# Designing a minibinder against a heptose bisphosphate phosphatase

The target is D,D-heptose 1,7-bisphosphate phosphatase from a Gemmatimonadota bacterium, and the sequence used may represent one domain of it. Its binding site spans loops and short stretches of helix, with a glycine-rich, aromatic patch lying among charged side chains.

Target sequence: MTDHPPAVFLDRDGTLIEDPGHLADPAGVVLLPGVIDALHELTRLGYLRIIVTNQSGIGQGFFTEADFEAVQAELQRQLSAHGITIDAVYHCPHRREDDCDCRKPGTAMHRQAAQRFGIDLARSWCIGDRPGDLLPARALGAQAVLVRTGDGARHVEETGTLGFPVAADLRAAVALLTSAR

Starting binder, 93 residues: QQYHYTPEQARQFEHNAPRNREAHQLVQQVKRNPQGDPEQNRQKLQRAEQILEQRLQDFQEQVDPENMSDDDRQEEKNIKYALQRTRELLQQQ

Co-folded model of the target and the binder:
């Protein structure tokens, strides 16, 4: 039996934490309800937890890579206080017009993680609050679910047209993953 | 894929990044020197606020609120957040 772990590719803003705009200050890091329980369950189920986030505020000049790293460090501190680890973090700093390879719904960040960890993409999931967070799953042969937190409520109808399920929040999304096993 | 900007939108985004960077740099100078001259710090924050207020006004004049893309929504959030943070720092001076 060859063990290639499944992963959950998680959007950050609006999925794990509140999305105030472009979060550049660690003081603004607020975990959404149910995220801690959801991440514990993903860990128990053997999923790698991988953050994949578009951070166009960097390319737009609103904040820097150092600001992003400080926010990530605070998120990791809060999660570690609950015994949770994140296996990897990938971000795209580009503006949409930069025509880069990494910005979601592109798949470069997901494929880099899959290569690094030997991820079984067919058993993996993309979870986020926007269609751009989910569409990579189609190209990867993975599954996806929209969360209604963050901007997600705005995208429920479009998500249904795309054929992806919708969950109220990350905890409910993880329950869907469990049922699909 | 399908993230097509009009030529006018692309020009506007390219002109806006330096303005955002100037505002950010002014705010960072105050954060790195909180014990500096209070009047100079206030002036830097007031300049950053002015830049960001103009950015928000320009954005709202150029972007139809009933046809905002996800990128438009994110840019507006970015401007508003930067402006809010700048104003909070001004209150502390």
């Amino acid at each position: 039996m060859t063990d290639h772990p499944p992963a959950v590719f998680l959007d950050r803003d609006g999925t794990l934490i509140e999305d105030p705009g472009h979060l550049a200050d660690p003081a603004g890091v607020v975990l959404l309800p149910g995220v801690i329980d959801a991440l514990h369950e993903l860990t128990r189920l053997g999923y790698l937890r991988i953050i994949v986030t578009n951070q166009s505020g960097i390319g737009q000049g609103f904040f820097t890579e150092a600001d992003f790293e400080a926010v990530q460090a605070e998120l990791q501190r809060q999660l570690s206080a609950h015994g949770i680890t994140i296996d990897a973090v990938y971000h795209c700093p580009h503006r949409r017009e930069d025509d880069c390879d990494c910005r979601k719904p592109g798949t470069a960040m997901h494929r880099q993680a899959a290569q690094r960890f030997g991820i079984d993409l067919a058993r993996s999931w993309c979870i986020g609050d926007r269609p751009g967070d989910l569409l990579p799953a189609r190209a990867l042969g993975a599954q996806a679910v929209l969360v209604r937190t963050g901007d997600g409520a705005r995208h429920v109808e479009e998500t249904g047209t795309l054929g992806f399920p919708v969950a109220a929040d990350l905890r409910a999304a993880v329950a869907l993953l469990t049922s699909a096993r | 894929q399908q993230y097509h900007y009009t030529p006018e939108q692309a020009r506007q985004f390219e002109h806006n990044a330096p303005r955002n960077r100037e505002a950010h740099q002014l705010v960072q100078q105050v954060k790195r020197n909180p014990q500096g001259d209070p009047e100079q710090n206030r002036q830097k924050l007031q300049r950053a606020e002015q830049i960001l207020e103009q950015r928000l006004q320009d954005f709202q004049e150029q972007v139809d609120p009933e046809n905002m893309s996800d990128d438009d929504r994110q840019e507006e959030k970015n401007i508003k957040y930067a402006l809010q943070r700048t104003r909070e720092l001004l209150q502390q001076q």

All structures and binding effects described here come from computation, and none has been measured.

In the starting model, the binder's N-terminal loop lies against target Arg96 and Glu97. Binder helix 1 follows the target from Gln60 to Phe63, while helix 3 crosses target Asp19 to His22 and reaches Phe62, Arg130 and Asp151. Each mutant is made from the reference, the best design so far, and its substitutions are kept only if it improves on that design.

## The N-terminal loop and helix 1

Changing Tyr3 to Phe in the binder's loop leaves predicted binding essentially unchanged. The tyrosine only grazes target Arg96. Phenylalanine, which lacks the hydroxyl, rests against that arginine, but binder Tyr5 loses its own contact there. One ring seems simply to take over from another, and Tyr3 stays.

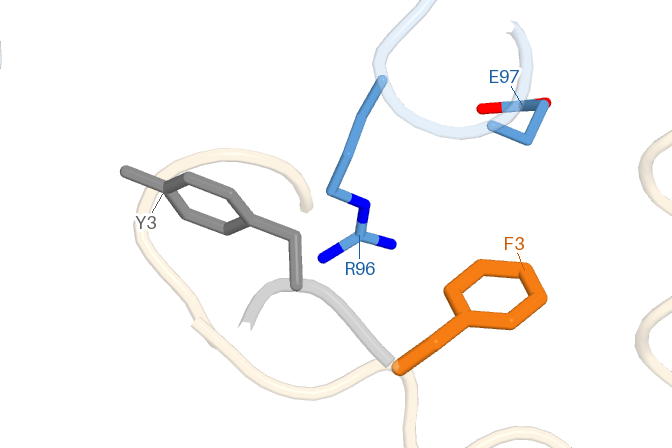
Tyr3 to Phe near Arg96 and Glu97, with the old binder laid onto the new pose; in close-ups the old side chain is gray, the new one orange and target residues blue. These views use one predicted model apiece and draw its polar contacts as dashes; the description keeps to bonds found in a majority of the models.

In helix 1, Phe13 to Tyr is neither favored nor disfavored by the calculation. Both rings lie against target Glu97, and the added hydroxyl finds no new partner on the target. The substitution is not retained.

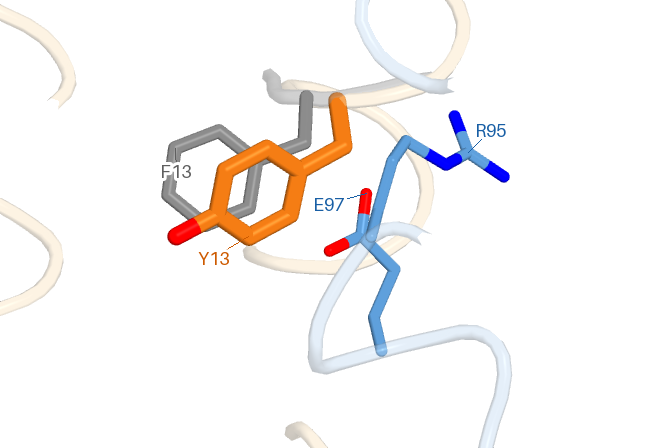
Phe13 to Tyr, with target Arg95 and Glu97.

Farther along the helix, Gln28 to His is predicted to diminish binding. Glutamine makes glancing contact with target Asp67, whereas histidine has no lasting contact, and the hydrogen bond from binder Asn78 to target Gln60 also disappears. So peripheral a residue may act by shifting how the binder sits, although the contacts do not establish this.

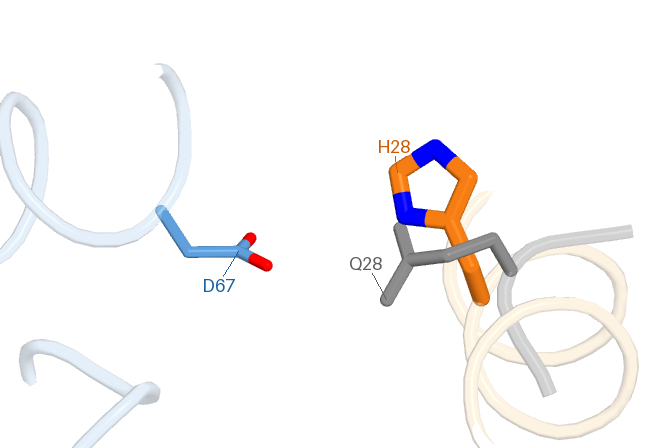
Gln28 to His, with target Asp67.

## Helices 1 and 3 around the glycine-rich patch

The mutant with Gln74 to Ala, in helix 3, is expected to be a weaker binder. Glutamine hydrogen-bonds to the backbone of target Gly21 and to Arg130, as an amide that both donates and accepts hydrogen bonds can. Alanine merely brushes Arg130, and the missing bonds probably account for the cost.

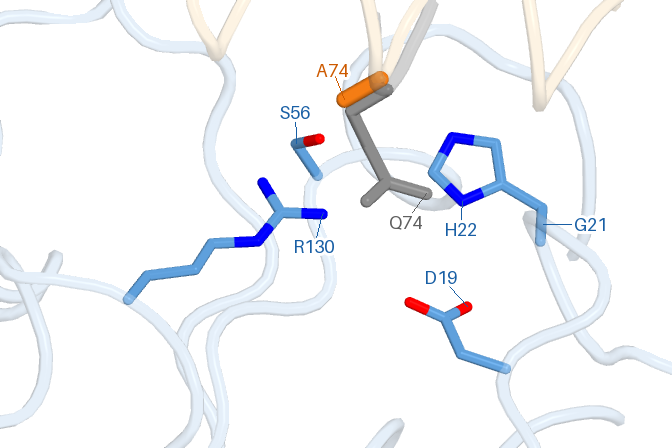
Gln74 to Ala, with target Asp19, Gly21, His22, Ser56 and Arg130.

Ala17 to His, in helix 1, is strongly disfavored by the calculation. The alanine methyl sits against target Gln60, but with histidine the binder cannot be placed reliably. There are thus no new contacts to explain the result, and the starting design remains the reference.

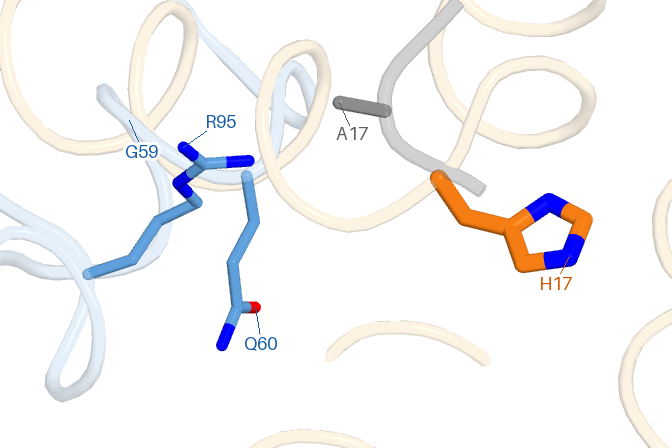
Ala17 to His, laid onto the earlier design's pose, with target Gly59, Gln60 and Arg95.

Combining Ala17 to Phe with Asn78 to Met gives a mutant that is predicted to bind more tightly, and it becomes the reference. Where alanine met only target Gln60, Phe17 spreads over Gly59, Gln60 and Gly61. Glycines leave the backbone exposed, offering a surface that suits a flat, nonpolar ring. This suggests that histidine's difficulty was more its polarity than its bulk.

In helix 3, Met78 gives up asparagine's hydrogen bonds to target Gln60 and the His22 backbone, but still lies against His22 and Phe62 and now reaches Gly57. Binder Phe13 also gains contact with target Arg95. Broader nonpolar contact is a plausible source of the gain, though neither substitution can be credited alone.

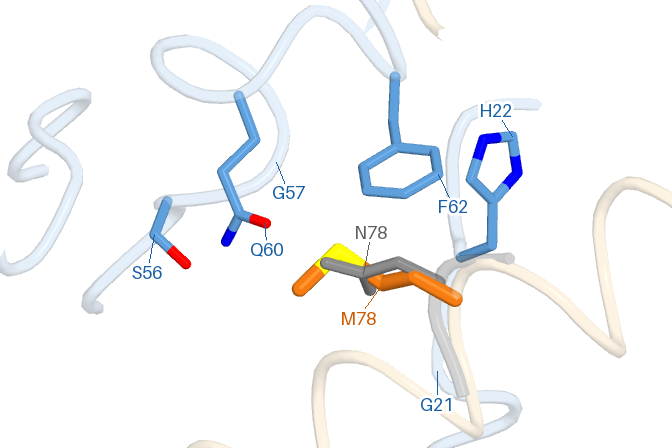
Asn78 to Met, with target Gly21, His22, Ser56, Gly57, Gln60 and Phe62.

## The Arg95 to Glu97 edge and the neighboring surface

Tyr5 to Phe is predicted to boost binding and is carried forward. In the reference, this loop tyrosine rests on target Glu97 and hydrogen-bonds to its backbone. Phenylalanine keeps only the ring contact. The contacts do not explain the gain, but a hydrogen bond must repay the cost of displacing water, and this one may not.

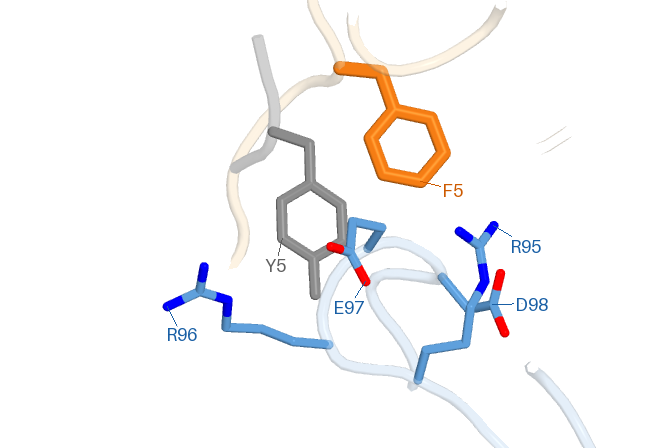
Tyr5 to Phe, with target Arg95, Arg96, Glu97 and Asp98.

Together, Tyr3 to Gln and Arg73 to Trp are expected to make a much weaker binder. In the reference, Tyr3 just reaches target Asp99, and Arg73 of helix 3 lies against target Arg154 despite their like charges. Removing that repulsion might seem helpful, but the mutant has no dependable binding geometry, and the loss cannot be assigned to either position.

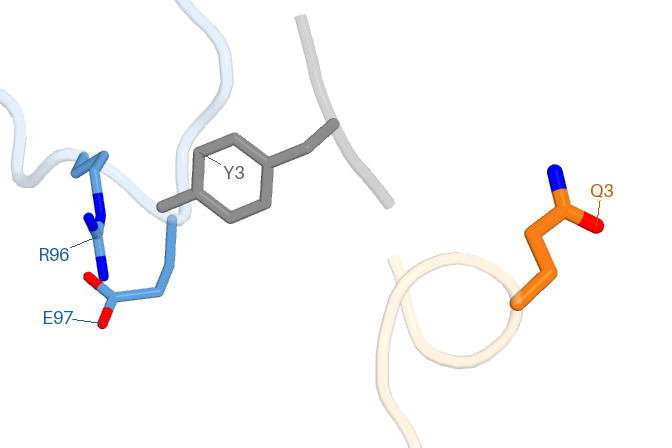
Tyr3 to Gln, laid onto the earlier design's pose, with target Arg96 and Glu97.

Met78 to Gln is also predicted to diminish binding sharply. Methionine nestles against target His22 and Phe62, while glutamine, similar in length but polar, leaves the placement of the binder uncertain. A nonpolar chain probably suits these rings better. Polarity cannot be the whole explanation, since the shorter asparagine formed hydrogen bonds here in the starting design.

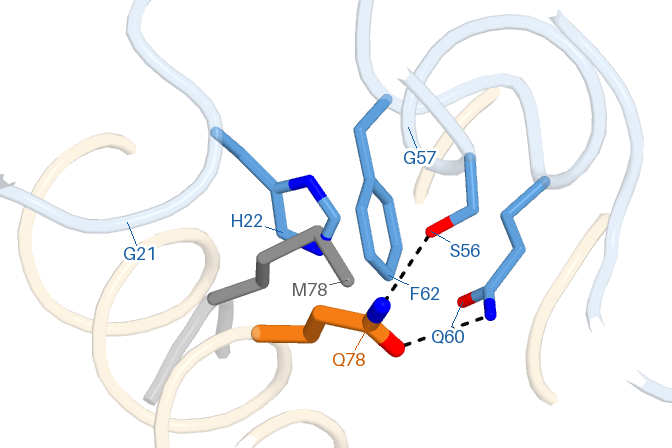
Met78 to Gln, with target Gly21, His22, Ser56, Gly57, Gln60 and Phe62.

With Phe13 to Arg, the binder is predicted to bind far more tightly, and this mutant is the new reference. Phenylalanine lay against target Arg95. Arginine instead forms a salt bridge with Glu97, although it comes close to the positive Arg96. Binder Glu75 now pairs with Arg96, while binder Asp71 loses its bridge to that residue. The gain likely reflects better charge matching along this edge, which neither phenylalanine nor tyrosine could supply.

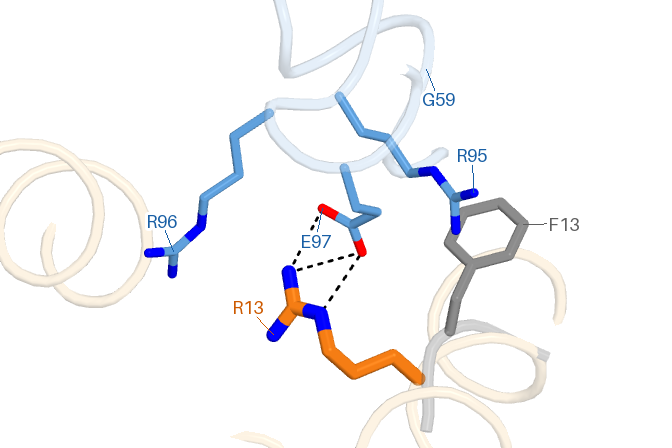
Phe13 to Arg, with target Gly59, Arg95, Arg96 and Glu97.

Next door in helix 1, Glu14 to Asp is disfavored by the calculation. Both acids form a salt bridge with target Arg95, and the only other change removes a like-charge approach between binder Asp70 and target Asp151. Neither observation explains the loss, though the shorter aspartate may bridge less comfortably and is generally less stabilizing in a helix.

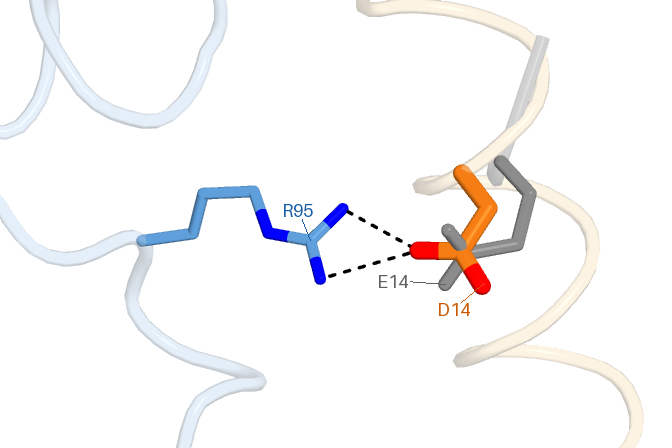
Glu14 to Asp, with target Arg95.

Reverting Arg13 to Phe and Phe17 to Ala yields what is expected to be a far weaker binder. The substitutions remove both the bridge to target Glu97 and the ring covering Gly59 to Gly61, and no trustworthy complex emerges. The result agrees with the earlier gain from Arg13 but does not isolate the contribution of Phe17.

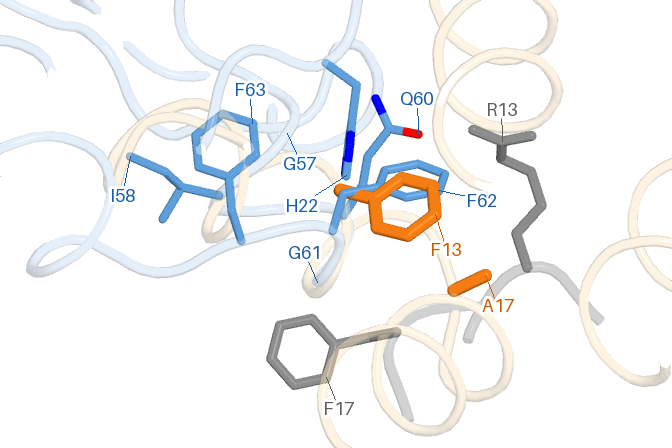
Phe17 to Ala and Arg13 to Phe, laid onto the earlier design's pose, with target His22, Gly57, Ile58 and Gln60 to Phe63.

## Contacts around Asp25, Arg96 and Asp19

Lys31 to Arg, in helix 1, makes little difference to predicted binding. Either side chain forms a salt bridge with target Asp25, so the two long, positive residues appear interchangeable here. The reference keeps lysine.

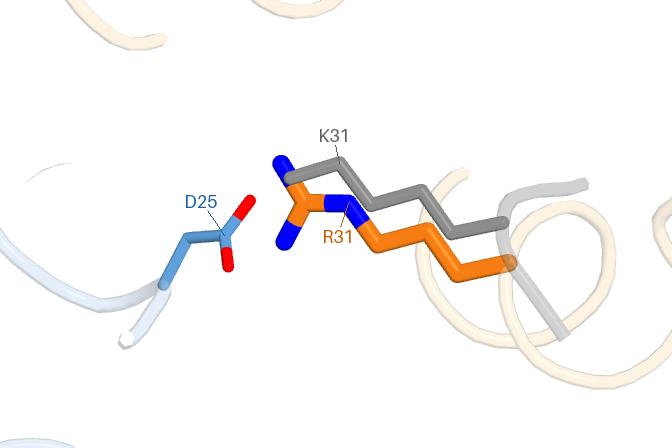
Lys31 to Arg, with target Asp25.

The loop mutant Phe5 to His is predicted to bind more weakly. In the current reference, phenylalanine covers target Arg96 and Glu97, while histidine touches only Glu97. Elsewhere, binder Arg21 loses its packing against target Gly61, and a regained Asp71 bridge to Arg96 and fewer like-charge approaches apparently do not compensate. Taken with the tyrosine result, this suggests a preference for a nonpolar ring at position 5.

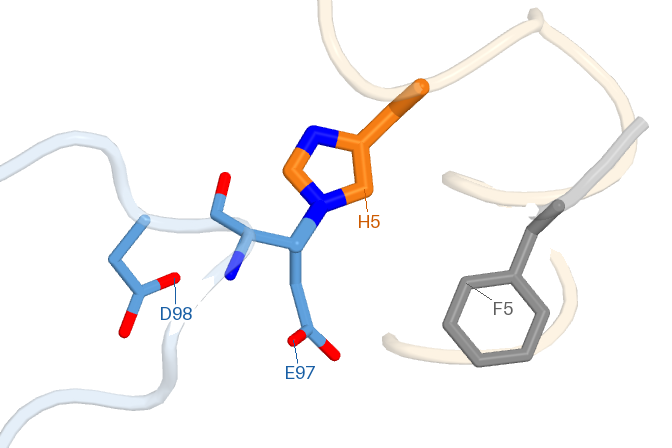
Phe5 to His, with the old binder laid onto the new pose, beside target Glu97 and Asp98.

In helix 3, Glu75 to Ala is heavily disfavored by the calculation. Glutamate forms a salt bridge with target Arg96, whereas alanine makes no persistent contact. Binder Asp72 also loses its bridge to Arg96, although Asp71 regains one, and binder Arg21 and Lys77 lose hydrogen bonds to the backbone of target Phe63 and Asp19, respectively. Such widespread changes suggest that Glu75 helps hold the whole binder in position.

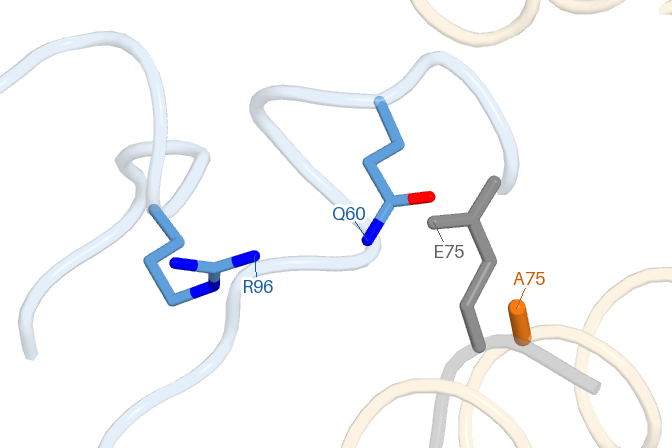
Glu75 to Ala, with target Gln60 and Arg96.

Pairing Arg13 to Asp with Glu14 to Ala is predicted to diminish binding greatly. Asp13 puts a negative charge beside target Glu97, turning a salt bridge into a repulsion, and Ala14 abandons the bridge to Arg95. Binder Phe5 also slips off Arg96. Both substitutions undo charge pairing, so their separate costs are unknown.

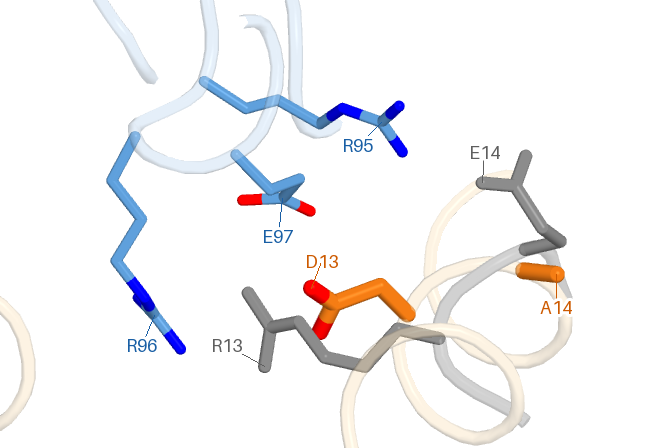
Arg13 to Asp and Glu14 to Ala, with target Arg95, Arg96 and Glu97.

The mutant carrying Glu75 to Lys and Lys77 to Gln is expected to be a much weaker binder. In the reference, Glu75 pairs with target Arg96, and Lys77 bridges Asp19 and Asp151, hydrogen-bonds to the Asp19 backbone and rests on Gly21, close to the positive Arg130. The mutant cannot be placed with confidence. Reversing one charge and neutralizing the other could each contribute, and neither substitution is kept.

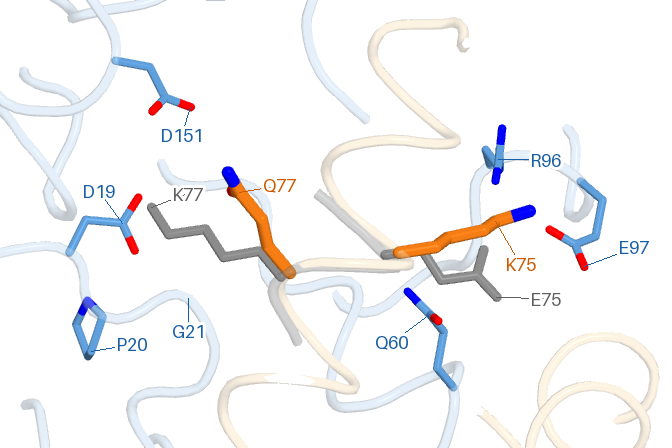
Lys77 to Gln and Glu75 to Lys, laid onto the earlier design's pose, with target Asp19, Pro20, Gly21, Gln60, Arg96, Glu97 and Asp151.

## The complete interface

The best design carries Tyr5 to Phe, Phe13 to Arg, Ala17 to Phe and Asn78 to Met. It is predicted to bind far more tightly than the starting design, with a confidently modelled interface.

Final sequence: QQYHFTPEQARQREHNFPRNREAHQLVQQVKRNPQGDPEQNRQKLQRAEQILEQRLQDFQEQVDPENMSDDDRQEEKMIKYALQRTRELLQQQ

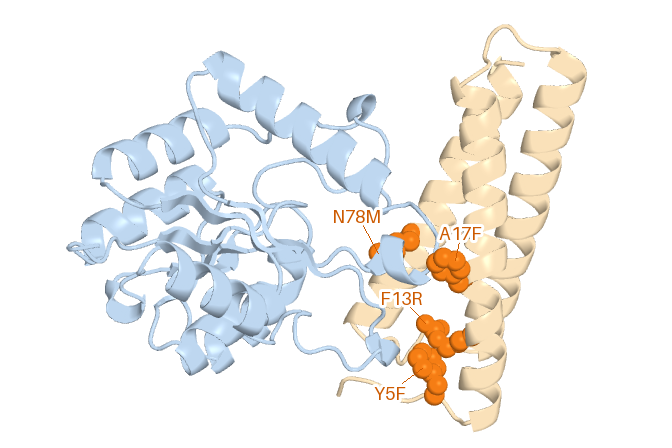
The final complex, with the target pale blue, the binder pale orange and side chains that differ from the start as orange spheres.

The predictions favor nonpolar cover for the target's exposed backbone and aromatic rings. Binder Phe17 lies over target Gly59 to Gly61 and Met78 against Gly57 and Phe62, a pair introduced together, while Phe5 covers Arg96 and Glu97. Binder Asn20, Arg21 and His24 add backbone hydrogen bonds, and Ile79, Tyr81 and Ala82 add packing, though none of these is varied.

Around that surface, the calculations favor long side chains with complementary charge or polarity: binder Arg13 for target Glu97, Glu14 for Arg95, Glu75 for Arg96 and Gln74 for Arg130. Binder Lys77 serves the acidic Asp19 and Asp151, although it is never changed alone, and either lysine or arginine at position 31 suits Asp25.

The predictions argue against histidine at binder positions 5, 17 and 28, glutamine at 78, shortening Glu14, Gln74 or Glu75, and combinations that dismantle the charge pairs.